Interviewer: A proline on the target's first helix lies directly beneath a helix of the binder, and the site spreads from there across a strand and several basic patches. The target is the protein component of ribonuclease P from Fusibacter, possibly just one domain.

Its sequence is: MTFESLKKPSEFSKVYKRGKSFADKNIVVYYMPNHLNITRIGFSISKKVGNSVVRNRTRRLIRESFRTTFEGFDGYDLIFVARVRSNQADYHEIKRSLKYIFKRINIS

The starting minibinder is: EEEEEEQKELNALLRKFAKEIKKRILEEAKEDPDNAGFYLDYLAEMEEAVKNGDYEFKGYDDD

Predicted complex (target, then binder):
């Protein structure tokens, strides 16, 4: 399974505006059907999470947790928003958050 | 340069749509009372970050 990136401001904003979200203490996931038979992924990370090193670490933990948890979401645009508290989370905590979120949003 | 313009543009779009986004978050909190606190805390975080243009947006392949 391969993923594409959300890159354009219009693509991100559509998901924020039209998508549903699910929030826990570490991550918010925005999700929206795109009808493309591919899944596109974006990340949204506030400067309050930390400096660039901290933000990149947090993004990479979320990305790796998603890659090892994902079981075939086709046709969705997803945005992972790092909550400020996620700067204190390790890989296992982030992965637990994602597993819970995907079980709850019931789009697998 | 171009990436910085796209970051500014996207933060501005989120500010433009902030009322619609807030309304959805509040509805989702009502639909999930056990997690309502997470939605409300996130809403406060999001509104502050959008006001200040503090979000950094990255794609899946961006390292």
């Amino acid at each position: 399974m391969t993923f594409e990136s959300l890159k354009k401001p219009s693509e991100f904003s559509k998901v924020y505006k039209r998508g549903k979200s699910f929030a826990d203490k570490n991550i918010v996931v925005y999700y929206m059907p795109n009808h493309l038979n591919i899944t596109r992924i974006g990340f949204s990370i506030s400067k309050k999470v930390g400096n660039s090193v901290v933000r990149n670490r947090t993004r990479r933990l979320i990305r790796e947790s998603f890659r090892t948890t994902f079981e075939g979401f086709d046709g969705y645009d997803l945005i992972f928003v790092a909550r400020v508290r996620s700067n204190q989370a390790d890989y296992h905590e982030i992965k637990r958050s994602l597993k819970y979120i995907f079980k709850r949003i019931n789009i697998s | 340069e171009e990436e910085e313009e796209e970051q500014k543009e996207l933060n501005a779009l989120l500010r433009k749509f902030a009322k619609e986004i807030k309304k959805r978050i509040l509805e989702e909190a009502k639909e999930d009372p056990d997690n309502a606190g997470f939605y409300l805390d996130y809403l406060a975080e999001m509104e502050e970050a959008v006001k200040n243009g503090d979000y950094e947006f990255k794609g899946y392949d961006d390292d």

How do they fit together?

Designer: Every structure and outcome here is a computer prediction, and none is a measurement. The binder's first helix runs from that proline, P9, past target Y16 and K17. Its second helix covers target A23, Y30 and R83. A binder strand pairs with the target backbone at F43 and I45, and binder Y60, just beyond it, rests against target F3, I41 and R63.

Interviewer: The first step edits the binder with L13A+Y39R+A49Q. What happens?

Designer: Predicted binding is reduced. Alanine gives up the leucine's packing on target P9 and only grazes S13. Arginine keeps the tyrosine's hydrogen bond to the target S21 backbone but loses A23. Glutamine gains contacts with target S46 and K48. Lost packing may outweigh that gain, though no edit is isolated.

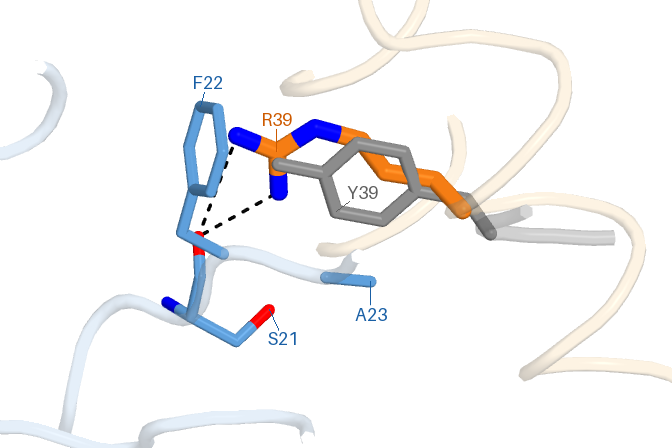
Y39R beside target S21, F22 and A23, with the old side chain gray, the new one orange and target residues blue. Throughout, dashed lines are the polar contacts of just the one model drawn; the discussion ignores those that don't recur across predictions.

Interviewer: What about N35Y+F38Q+E45T?

Designer: That comes out far behind in the prediction. The new tyrosine hydrogen-bonds to target Y100, but glutamine gives up the ring's packing on target A23 and D24. Threonine makes no lasting contact, whereas binder E45 has a salt bridge to target R83 and a hydrogen bond to the V84 backbone. Either loss could matter.

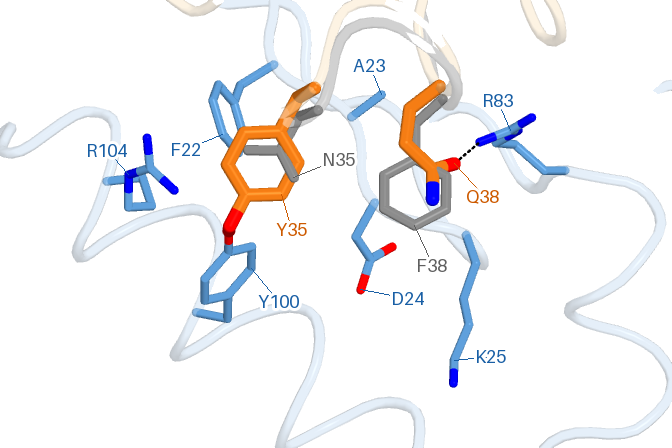
F38Q and N35Y near target A23, D24, K25, R83 and Y100.

Interviewer: And L14W, in the first helix?

Designer: It is predicted to impair binding. Leucine lies against target Y16, and tryptophan also reaches Y30 and S44, while binder L10 loses target S13. The bulky ring may disturb how the helix sits, so touching more need not mean fitting better.

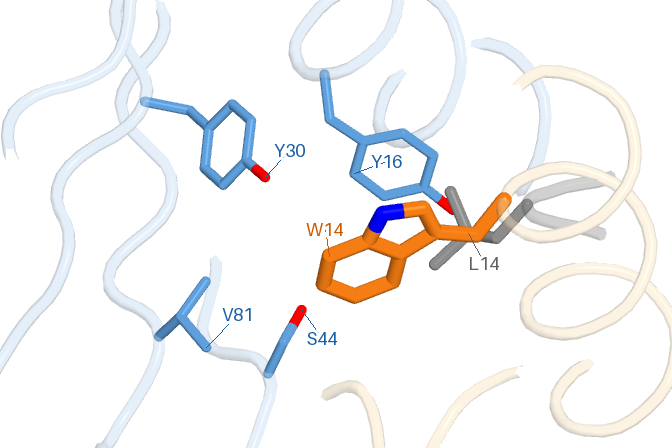
L14W among target Y16, Y30, S44 and V81.

Interviewer: How does E28A+E45D+D62Q fare?

Designer: Predicted binding is essentially unchanged, so the starting design remains the running best. Alanine drops the hydrogen bonds to target S21. The shorter acid at 45 leaves target R83 and V84 and pairs with K48, which may compensate. Position 62 bonds to target R59 and R63 through its backbone, which glutamine preserves.

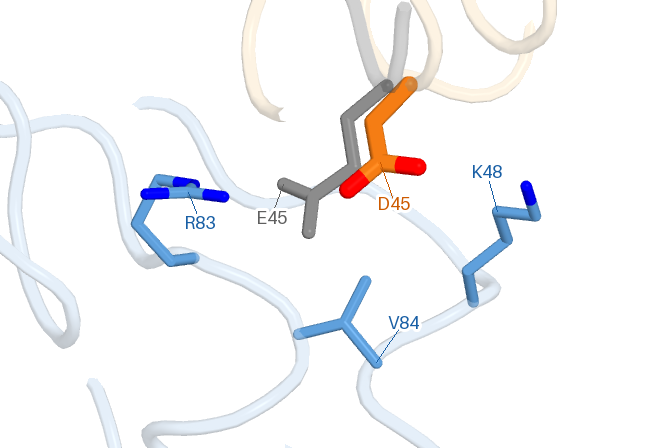
E45D with target K48, R83 and V84.

Interviewer: Next is L10T.

Designer: This is predicted to improve binding and becomes the running best. Threonine still sits against target P9 and F12 but releases S13, which binder L14 now touches. A smaller side chain may let the helix settle more comfortably, though the contacts change too little to say.

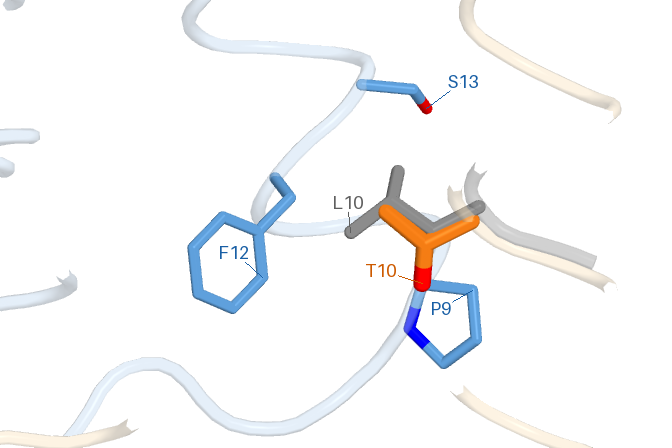
L10T facing target P9, F12 and S13.

Interviewer: With L10T carried forward, what does D54E do?

Designer: It makes no real difference to predicted binding and is not kept. Both acids form a backbone hydrogen bond with target K47, and that bond needs no particular side-chain length.

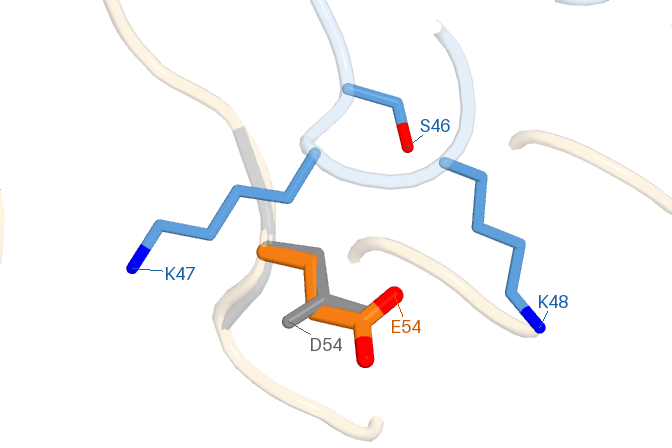
D54E beside target S46, K47 and K48.

Interviewer: Then E6S+E28R+Y60F?

Designer: The prediction is about level with the running best. Serine largely withdraws from target P9, and arginine keeps only the bond to the target S21 backbone. Phenylalanine loses the backbone pairing with target I41 but still lies against F3, I41, R63 and F66, and adds R67. The tyrosine's hydroxyl therefore looks dispensable.

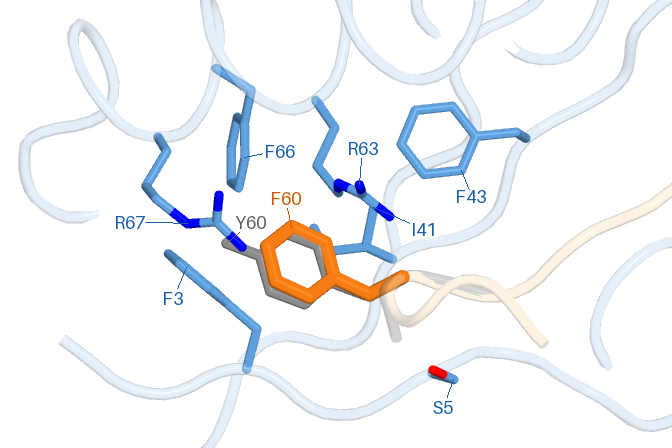
Y60F among target F3, I41, R63, F66 and R67.

Interviewer: What comes of K58Y, in the strand?

Designer: Predicted binding stays about the same. The backbone bond to target F43 and the contact with R59 persist, and the ring adds packing on F43 and I45 without evident benefit. The strand pairing may be what counts here.

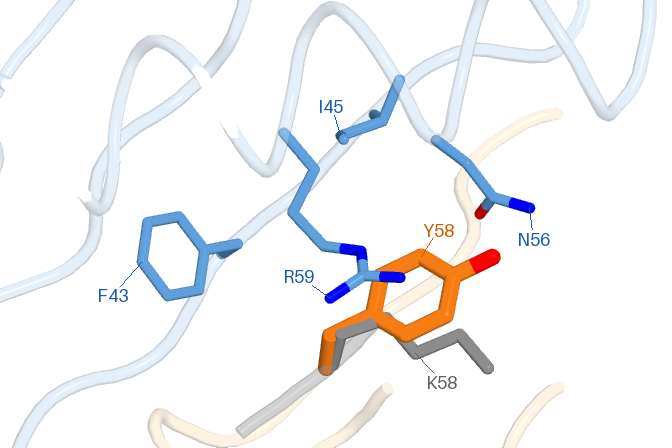
K58Y next to target F43, I45 and R59.

Interviewer: And E9D+E45K+Y60I?

Designer: Together they are predicted to destabilize the complex severely. No reliable binding pose emerges, so I can only reason from the old contacts. The acid touching target P9 gets shorter, a positive charge replaces the partner of target R83, and the ring beside target F3 and F66 disappears. Charge repulsion and poorer filling are both plausible.

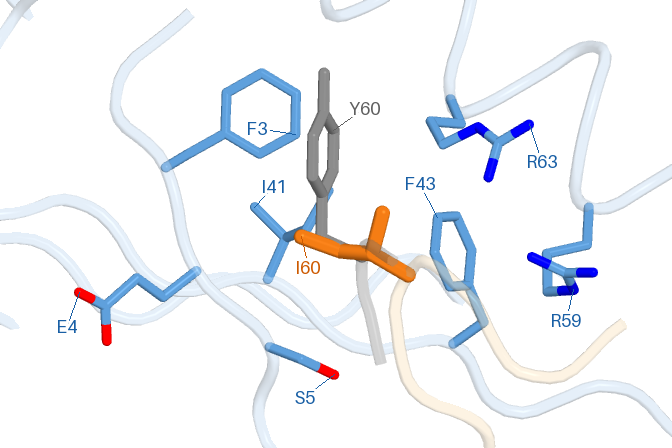
Y60I with target F3, I41, F43 and R63.

Interviewer: How about E6A+Y42L+F57N?

Designer: It falls far behind in the prediction, and the binder's placement is uncertain. In the running best, binder E6 touches target P9, binder Y42 rests on target V28, Y30 and R83 and hydrogen-bonds to Y30, and binder F57 covers target F12 and S44. Removing both rings probably costs much buried surface, but their shares cannot be separated.

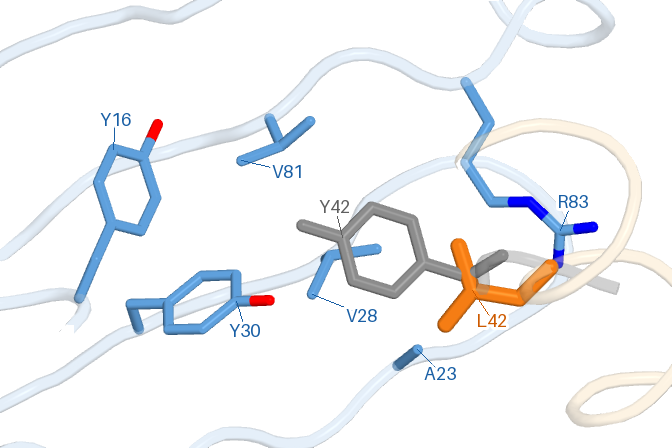
Y42L near target V28, Y30 and R83.

Interviewer: What does F17N+R24Q+K58L give?

Designer: Predicted binding is sharply reduced, with no trustworthy pose. Beforehand, binder F17 lies against target K17, binder K58 against target R59, and binder R24 hydrogen-bonds to the target backbone at K17, R18 and G19. Arginine can donate to several carbonyls at once, which the shorter glutamine would struggle to match. That is one possible cause.

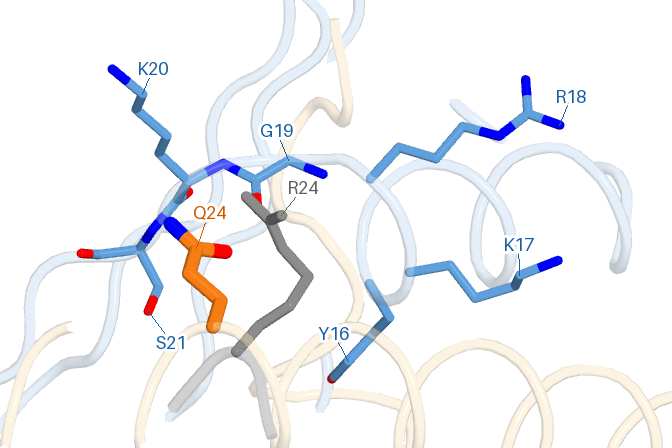
R24Q, laid onto the earlier design's pose, near target K17, R18 and G19.

Interviewer: And D62E?

Designer: The prediction hardly moves. The hydrogen bonds to target R59 and R63 come from the binder's backbone, so glutamate keeps them, just as glutamine does.

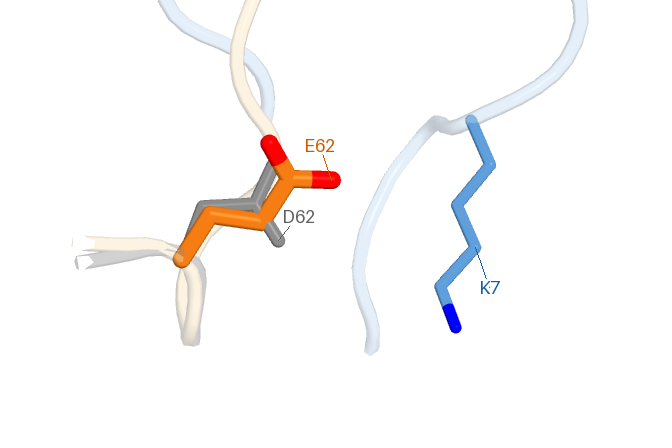
D62E with target K7.

Interviewer: What about L13W?

Designer: It comes out roughly even in the prediction. Tryptophan leaves target P9, keeps S13 and reaches Y16 and K17. Meanwhile binder T10, L14 and F17 lose contact with target F12, S13 and K17 respectively. It looks like an exchange of one packing arrangement for another.

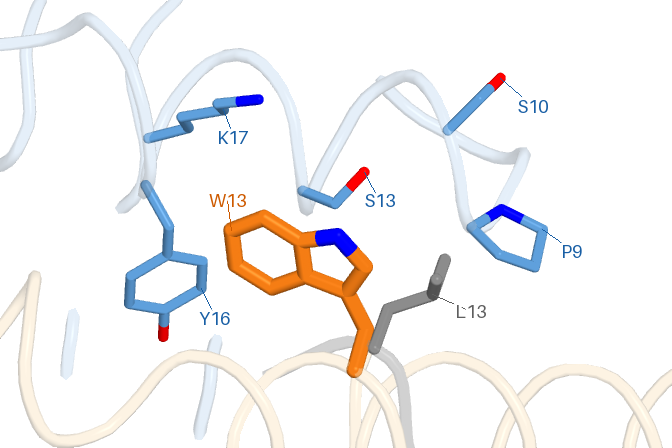
L13W along target P9, S13, Y16 and K17.

Interviewer: Now D32H+N35T+Y55K.

Designer: That is predicted to impair binding heavily, and no dependable pose is found. Histidine removes the acid that pairs with target R104, while threonine replaces a residue that only brushes target F22, Y100 and R104. Lysine replaces a ring lying across target S44, I45, S46 and V81. Losing that ring and shifting the charge toward positive could both hurt against so basic a surface.

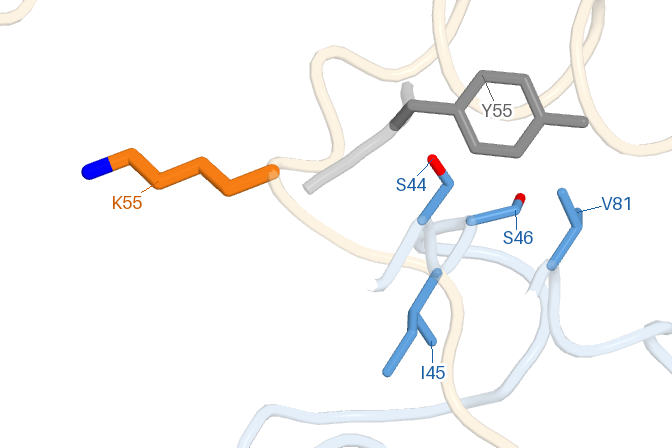
Y55K, laid onto the earlier design's pose, over target S44, I45, S46 and V81.

Interviewer: What does N35H do alone?

Designer: Predicted binding is effectively unchanged. Histidine makes fuller contact with target F22 and Y100 and hydrogen-bonds to Y100. This loop contact seems to add little, perhaps because water competes for it at the edge of the site.

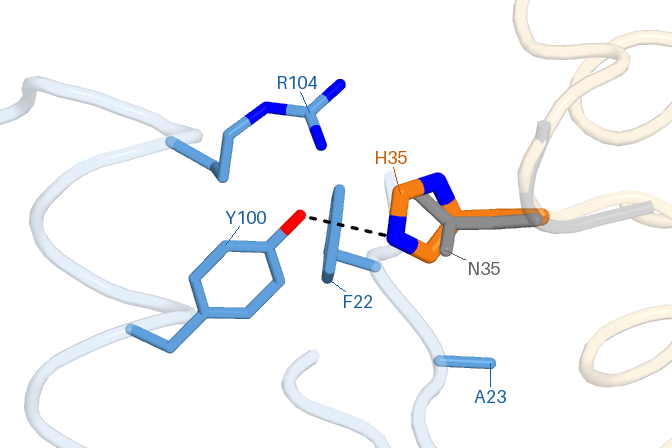
N35H near target F22, Y100 and R104.

Interviewer: And A49N?

Designer: It is neither ahead nor behind in the prediction. Alanine scarcely reaches target S46, whereas asparagine hydrogen-bonds to it. The new bond may only repay the cost of taking those polar groups out of water.

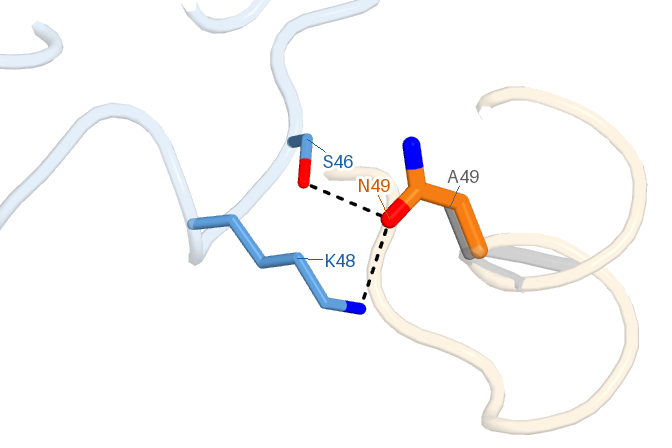
A49N beside target S46 and K48.

Interviewer: How does R24I+E45R+K58R turn out?

Designer: It is predicted to destabilize the complex greatly, leaving no credible pose. Isoleucine cannot make the side-chain hydrogen bonds to the target backbone around G19, and arginine at 45 would face target R83, a like charge. The swap at 58, beside target R59, is chemically milder. Replacing binder R24 and making position 45 positive each recur in large predicted losses, though never alone.

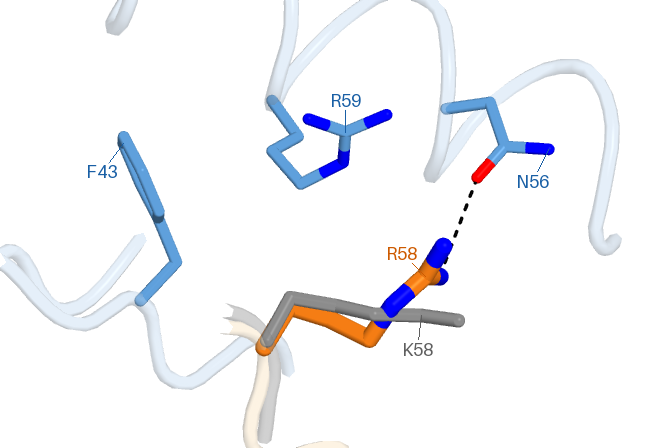
K58R with target F43, N56 and R59.

Interviewer: What about E6R+F17D+Y60W?

Designer: This comes out ahead in the prediction and becomes the running best. Arginine keeps the contact with target P9. Aspartate still lies against target K17 and adds a salt bridge that phenylalanine cannot make. Tryptophan retains the tyrosine's packing and backbone bonds and extends to target F43 and R67. Binder N35 also gains a hydrogen bond to target Y100. Charge pairing and fuller packing are both plausible reasons, but neither is isolated.

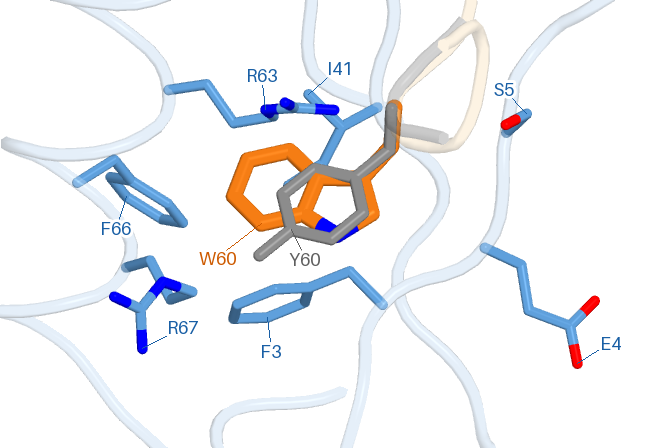
Y60W among target F3, I41, R63, F66 and R67.

Interviewer: Which design is best overall?

Designer: The one carrying E6R+L10T+F17D+Y60W. Its predicted binding is improved over the start, and its interface is modelled with confidence.

Its sequence is: EEEEERQKETNALLRKDAKEIKKRILEEAKEDPDNAGFYLDYLAEMEEAVKNGDYEFKGWDDD

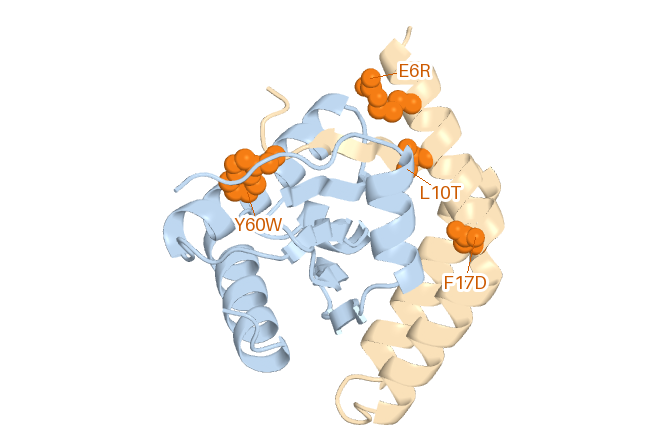
The whole final complex, with the target pale blue, the binder pale orange and side chains that differ from the start as orange spheres.

Interviewer: So what does this target want from a binder?

Designer: The predictions favor a strand paired with the target backbone at F43, I45 and K47, followed by an aromatic residue at binder position 60, against target F3, I41 and F66. Tryptophan is there in the best design. On the first helix they favor threonine over leucine at 10, facing target P9 and F12, and leucine over tryptophan at 14, beside target Y16.

The best design also matches the target's positive charges with acids: binder D17 with target K17, D32 with R104, E45 with R83 and E56 with R55. It keeps binder R24 bonded to the target backbone, and rings at binder 38, 39, 42, 55 and 57. Support for these comes from modelled contacts and combined edits, so their individual worth is uncertain.

The predictions argue against stripping those rings, replacing binder R24 or putting a positive charge at 45. Extra hydrogen bonds from binder 35 or 49, and longer acids at 54 or 62, bring no predicted gain.